User: The target is a DUF960 domain-containing protein from Listeriaceae: MAKSKLFCHGKRRESHKMPPKYRTRAIDAEIPFEIQDILWQLFTILKQSQKPIDYLHVFELSIEPETQRQTIYHRQEVPAYKKTVHATLTTTKPIHHTIWIIEEADYLMMLFPSDY

The starting minibinder, 69 residues long, is: QNLSRAERMELLLREFRRAYIRLVEAGETGEIPALFREILRLAREAGLDPAEVYRRMVRFADMVIRVPQ

Predicted structure:
């Protein structure tokens, strides 16, 4: 059978695959992998939960004063979405940064606004 | 074409980034010089400054790192 569109062995179509993920050298140098992984998870959760997402996702990272947990404020403009999570980090200390994830047609990239 | 210079620049660079990533993902990085030459040819045809286009292409290529699976 030359065409098995449901057979992902099978991948043929790229429509069921996450685009390749990239990050900038600045992200690589400054943001611990534990935090990067959380940001990718938040992005992926949103992408899987709604059909259209915005091309620009903003993550505002701050430190919860009372608990010293990592606060992450994830937002996009269209469609409007905002969510705040408080993460207990296991291998890193919480940080204060603004980080973007952008979705282009064929790839995803995590970057600082200054990398743009 | 009725696009502004800025819009033409952005469209061309978006095309470059897509093609660049495709070569990287295919393991065909040896083809990157040819891609640069083609994009610079298109830049001239689009009335864009090739030096600026080149600088933007180099900046992108130097900046991006694949996230491991």
């Amino acid at each position: 059978m030359a065409k098995s569109k449901l057979f992902c062995h099978g991948k043929r179509r790229e429509s069921h695959k996450m685009p390749p993920k990239y990050r900038t050298r600045a992200i690589d140098a400054e943001i611990p992998f534990e935090i990067q992984d959380i940001l990718w998870q938040l992005f992926t959760i949103l992408k899987q939960s709604q059909k259209p997402i915005d091309y620009l996702h903003v993550f505002e990272l701050s430190i919860e004063p009372e608990t010293q947990r990592q606060t992450i404020y994830h937002r996009q403009e269209v469609p409007a979405y905002k969510k705040t999570v408080h993460a207990t980090l296991t291998t890193t200390k919480p940080i204060h940064h603004t980080i973007w994830i952008i979705e282009e047609a064929d790839y995803l990239m995590m970057l600082f606004p200054s990398d743009y | 074409q009725n696009l502004s210079r800025a819009e033409r620049m952005e469209l061309l660079l978006r095309e470059f980034r897509r093609a660049y990533i495709r070569l990287v993902e295919a393991g065909e990085t040896g083809e990157i010089p040819a891609l640069f030459r083609e994009i610079l040819r298109l830049a001239r045809e689009a009335g864009l400054d090739p030096a600026e286009v080149y600088r933007r292409m180099v900046r992108f290529a130097d900046m991006v790192i694949r996230v491991p699976q």

Where do they meet?

Model: The binder's first helix lies against target Y22, E104, D106 and Y107. Its third helix reaches target M109 and D115, and the following strand and loop pair with the target backbone from K21 to R25. All structures and outcomes here are computed, not measured.

User: Binder V67, in that loop, touches target K21, Y22 and R23. What does V67I do to target engagement?

Model: Probably nothing. Isoleucine keeps those contacts and reaches target W40, with no predicted benefit, so valine stays.

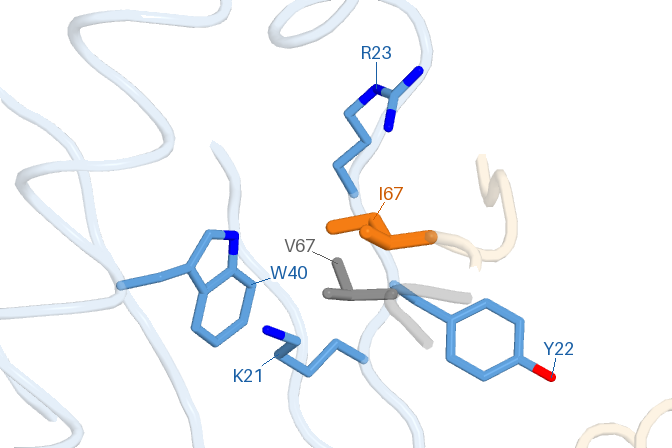
V67I near target K21, Y22, R23 and W40, with the old side chain gray, the new orange and target residues blue. Each close-up shows one of several predicted models, with close polar atoms joined by dashes; only those that persist from model to model count as bonds in the text.

User: In helix 3, A61 has no steady contact and D62's backbone bonds to target R25. Strand residue I65 rests against target R23, R25 and D28. Does A61P+D62E+I65Q gain or lose affinity?

Model: It gains predicted affinity and becomes the working design. P61 stays out of contact, E62 keeps the backbone bond, and Q65 adds a hydrogen bond to target R23. That may suit this charged patch, but the three effects cannot be separated.

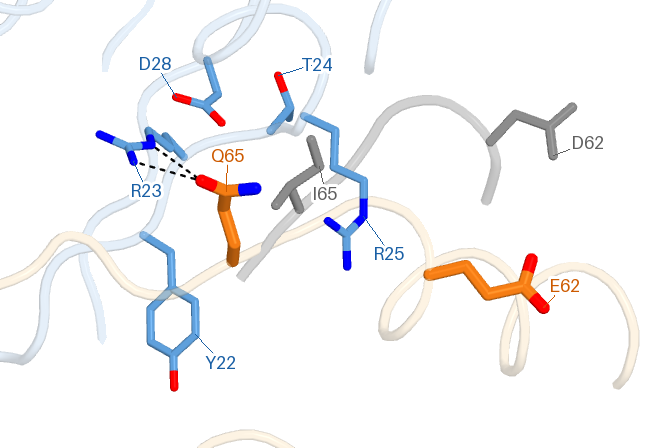
I65Q and D62E beside target R23, R25 and D28.

User: In helix 1, E10 bonds to target Y116, while R22 touches target F7 and forms a salt bridge with target D106. Strand residue R66 contacts target P20 and Y22. Would E10A+R22L+R66E bind better or worse?

Model: Far worse, by prediction, with no reliable binding arrangement, so it is dropped. Losing two polar links while reversing a charge could explain this.

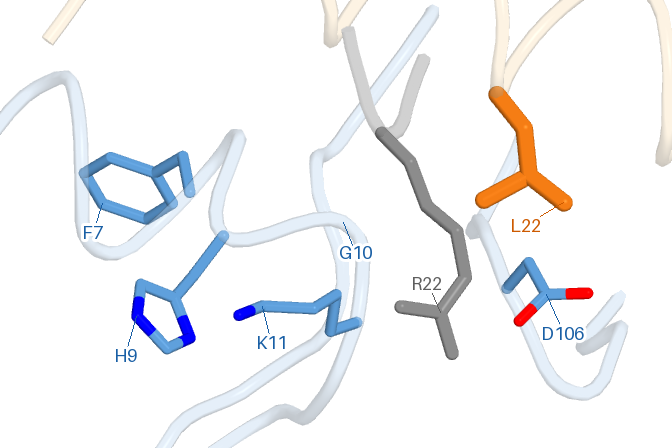
R22L near target F7 and D106.

User: M63, ending helix 3, touches target T24 and D115 and pairs backbones with target R25. Does M63Q strengthen binding?

Model: Yes, in the prediction, and it is carried forward. Glutamine keeps the target T24 and R25 contacts and hydrogen-bonds to the backbone of target D115. An amide probably suits this polar spot better than methionine.

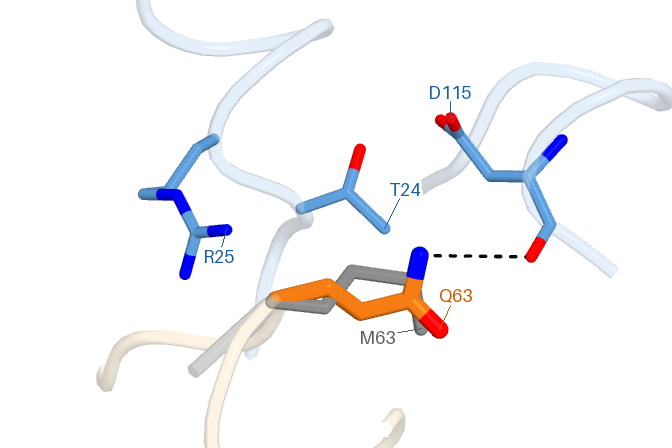
M63Q among target T24, R25 and D115.

User: Q65 hydrogen-bonds to target R23 and touches target D28. Predict the consequence of Q65I.

Model: Probably weaker engagement, so glutamine stays. Isoleucine keeps the backbone pairing and leans on target R25 and D28, but the side-chain bond disappears, as does binder Q63's bond to target D115. Those losses may explain the decline in this setting.

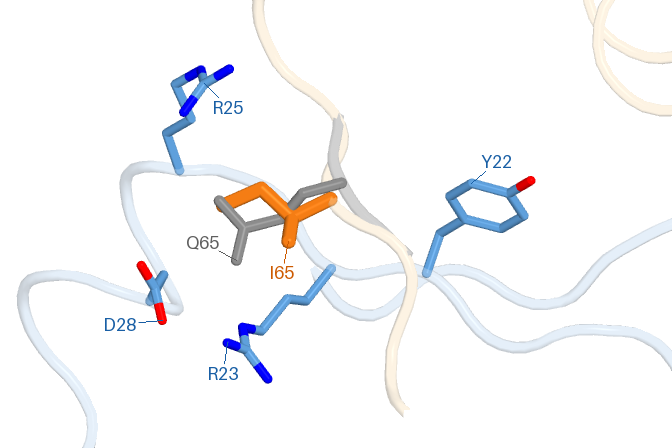
Q65I beside target R23, R25 and D28.

User: Q63 touches target T24 and bonds to the backbones of target R25 and D115. Does Q63T gain or lose affinity?

Model: It is predicted to lose affinity and is set aside. Threonine retains only the pairing with target R25, probably being too short to reach the others.

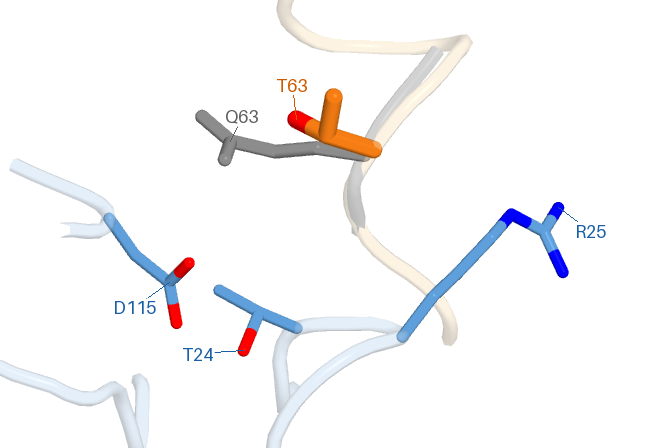
Q63T among target T24, R25 and D115.

User: R22 pairs with target D106, F60 in helix 3 lies on target Y107 and M109, and strand residue V64 touches target Y22. How would R22I+F60E+V64A compare with the working design?

Model: It is predicted to bind far worse, finds no dependable placement, and is discarded. It removes a salt bridge, puts charge against a hydrophobic patch and shrinks a packing residue; any of these could contribute.

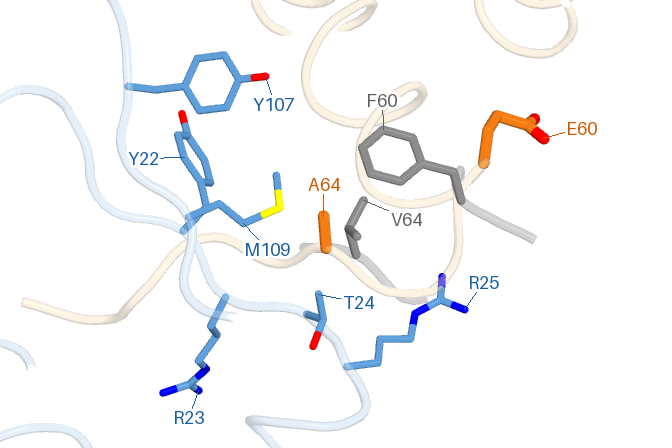
V64A and F60E near target Y22, Y107 and M109.

User: E62 bonds to target R25, Q63 to target R25 and D115, and Q65 to target R23. Does E62D+Q63M+Q65I strengthen binding?

Model: No, predicted binding weakens, and the working design stands. The backbone bonds to target R23 and R25 survive, but nonpolar packing replaces both glutamines' side-chain bonds. That fits the earlier single substitutions at 63 and 65.

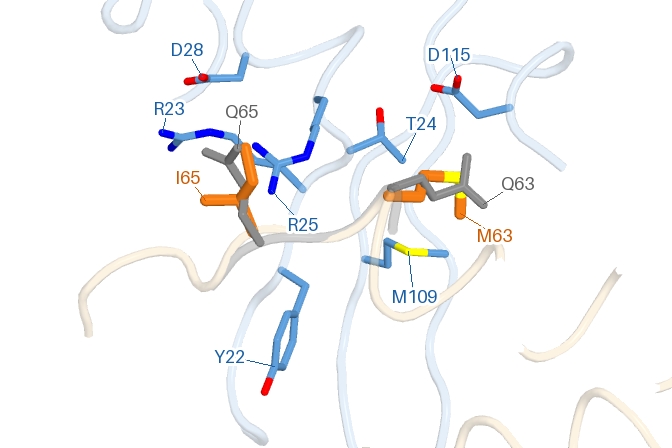
Q65I and Q63M near target R23, T24, R25, D28 and D115.

User: P61 has no steady target contact, while Q65 touches target R23 and D28. What follows from P61V+Q65I?

Model: Probably stronger engagement, and this becomes the working design. I65 lies against target R25 and D28, while V61 makes no steady contact. Since Q65I alone was unfavorable, the gain points to P61V, alone or in combination. Contacts don't explain it; replacing proline may relax the helix.

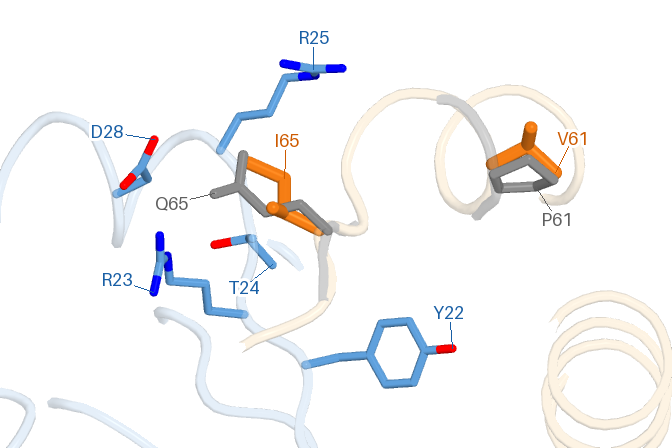
Q65I and P61V near target R23, R25 and D28.

User: M9 in helix 1 has no steady contact, E62 bonds to target R25, and I65 touches target R25 and D28. Does M9R+E62D+I65Q gain or lose affinity?

Model: Neither; predicted affinity is about the same, so it is not adopted. All three positions keep their contact patterns, and Q65 forms no side-chain bond to target R23 this time. Glutamine's advantage apparently depends on context.

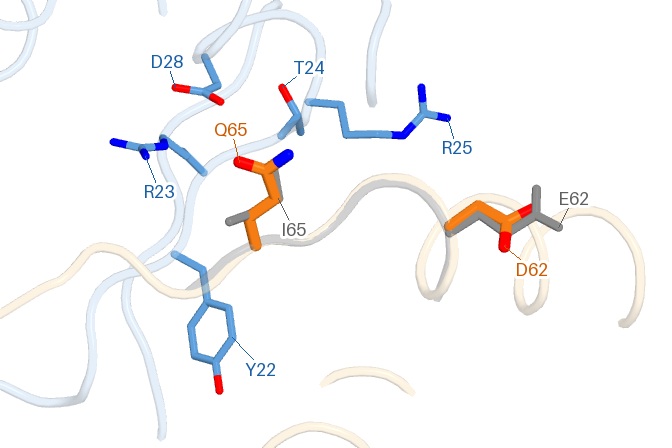
I65Q and E62D beside target R23, R25 and D28.

User: Q63 still contacts target T24, R25 and D115. Would Q63K bind better or worse?

Model: Far worse, according to the prediction, so glutamine remains. Lysine makes the same contacts, though binder E10 loses target Y116 and binder R14 loses target Y55. Positive charge beside target R25 may be unfavorable, but the local contacts don't show why.

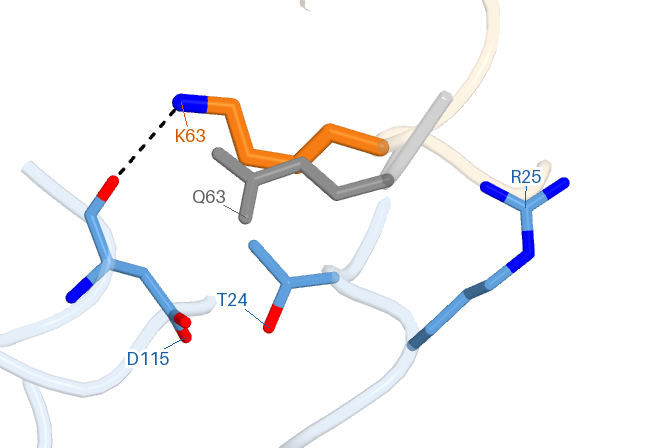
Q63K among target T24, R25 and D115.

User: R18 in helix 1 touches target E104 and forms a salt bridge with target D106. Does R18Y strengthen binding?

Model: No, modelled binding is far weaker, and arginine stays. Tyrosine touches only target A105, and several binder contacts with target Y116 vanish. This acidic patch likely needs a positive partner.

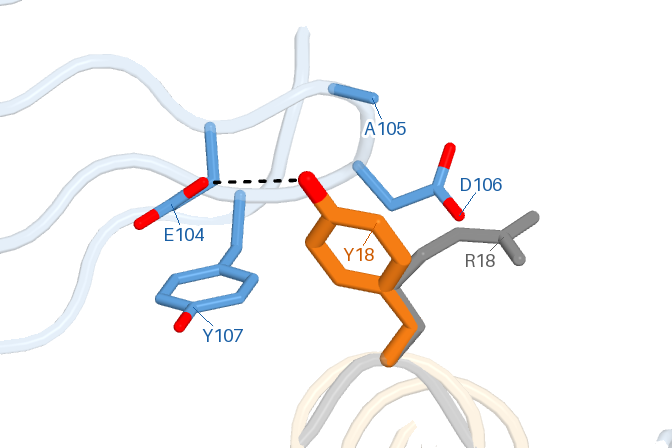
R18Y near target E104, A105 and D106, with the old binder laid onto the new pose.

User: R17 in helix 1 touches target Y107 and bonds to target Y116. R18 pairs with target D106, and I65 touches target R25 and D28. What would R17Q+R18K+I65A do to engagement?

Model: Probably weaken it greatly. No convincing complex emerges, and the variant is dropped. Lysine keeps the charge at 18, but losing both arginines' broad hydrogen-bonding tips, along with bulk at 65, may be too much.

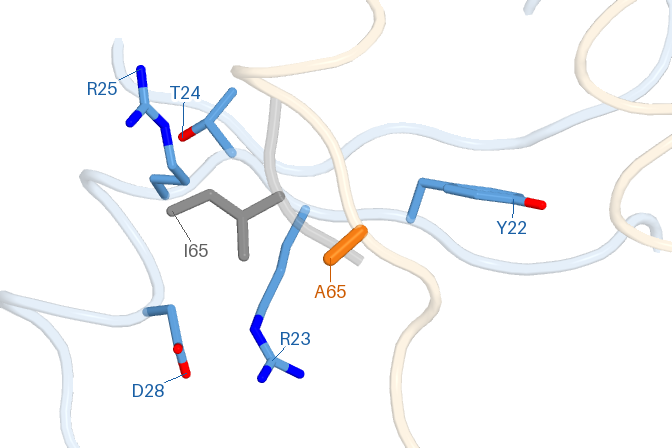
I65A beside target R23, R25 and D28.

User: R17 spans target Y107 and Y116, and E62's backbone bonds to target R25. Does R17K+E62Y gain or lose affinity?

Model: It loses predicted affinity and is not kept. K17 holds target Y107 but loses Y116, while Y62 adds packing against target R25. Arginine may bridge the tyrosines better, though losing the negative charge at 62 could also matter.

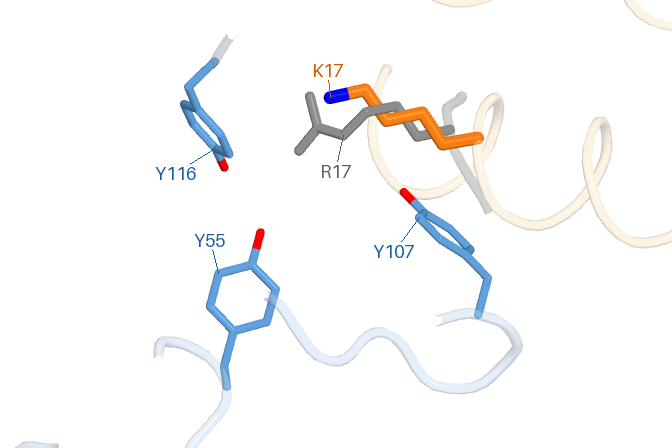
R17K near target Y55, Y107 and Y116.

User: F60 rests on target M109, and Q63 contacts target T24, R25 and D115. Would F60L+Q63G bind better or worse?

Model: Far worse is the prediction, so both originals stay. L60 has no steady contact, G63 keeps only the pairing with target R25, and binder R59 loses its bonds to target D115 and Y116. Together, the smaller residues probably leave this region underfilled.

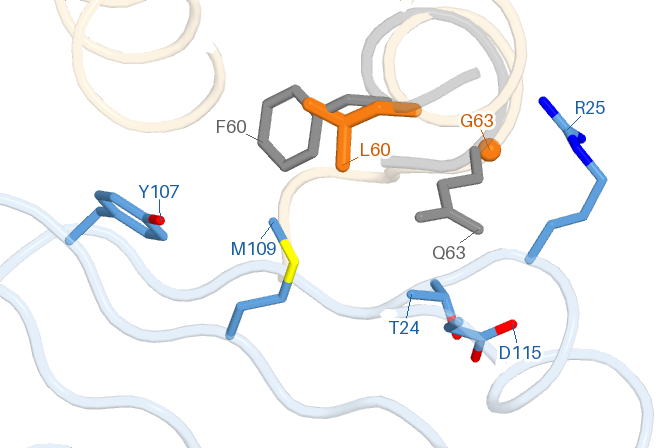
Q63G and F60L near target T24, R25, M109 and D115.

User: With Q63 sitting among target T24, R25 and D115, does Q63R strengthen binding?

Model: No, predicted binding is far weaker, with no trustworthy fit, and it is rejected. As with lysine, a long, positive side chain may be poorly tolerated beside target R25.

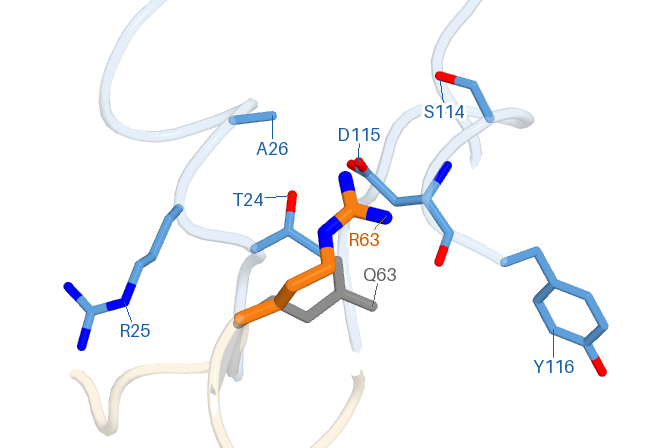
Q63R near target T24, R25 and D115, with the variant laid onto the earlier design's pose.

User: Which design comes out best?

Model: The working design from round nine, carrying A61V+D62E+M63Q. It is predicted to bind far better than the start, with a confidently modelled interface: QNLSRAERMELLLREFRRAYIRLVEAGETGEIPALFREILRLAREAGLDPAEVYRRMVRFVEQVIRVPQ

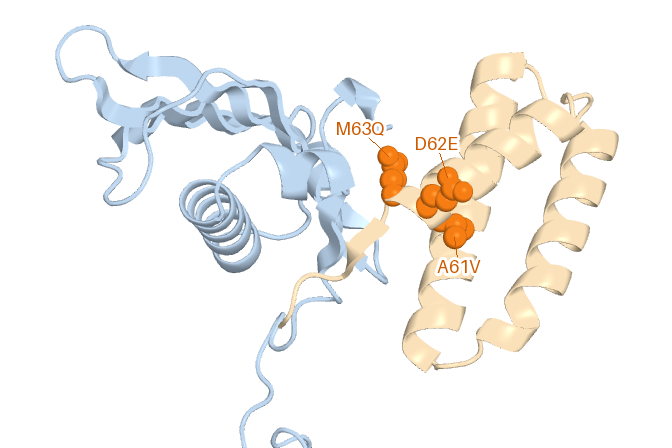
The whole final complex, with the target pale blue, the binder pale orange and side chains differing from the start as orange spheres.

User: What does this target want from a binder?

Model: The predictions favor arginines along helix 1: binder R14, R18 and R22 face the acidic target E104 and D106, while binder R17 spans target Y107 and Y116. R18 has the clearest individual support.

They also favor backbone pairing with target K21, R23 and R25 through binder positions 67, 65 and 63. Position 63 does best with glutamine, neutral and long enough to reach the backbone of target D115. Position 65 takes isoleucine or glutamine depending on context, valine appears preferable to proline at 61, and isoleucine adds nothing at 67.

Binder F60 on target M109, and I21 and V64 on target Y22, supply hydrophobic packing, though none is changed alone. The predictions argue against short or positive residues at 63, tyrosine at 18, and combinations that strip away the arginines or shrink the hydrophobic contacts.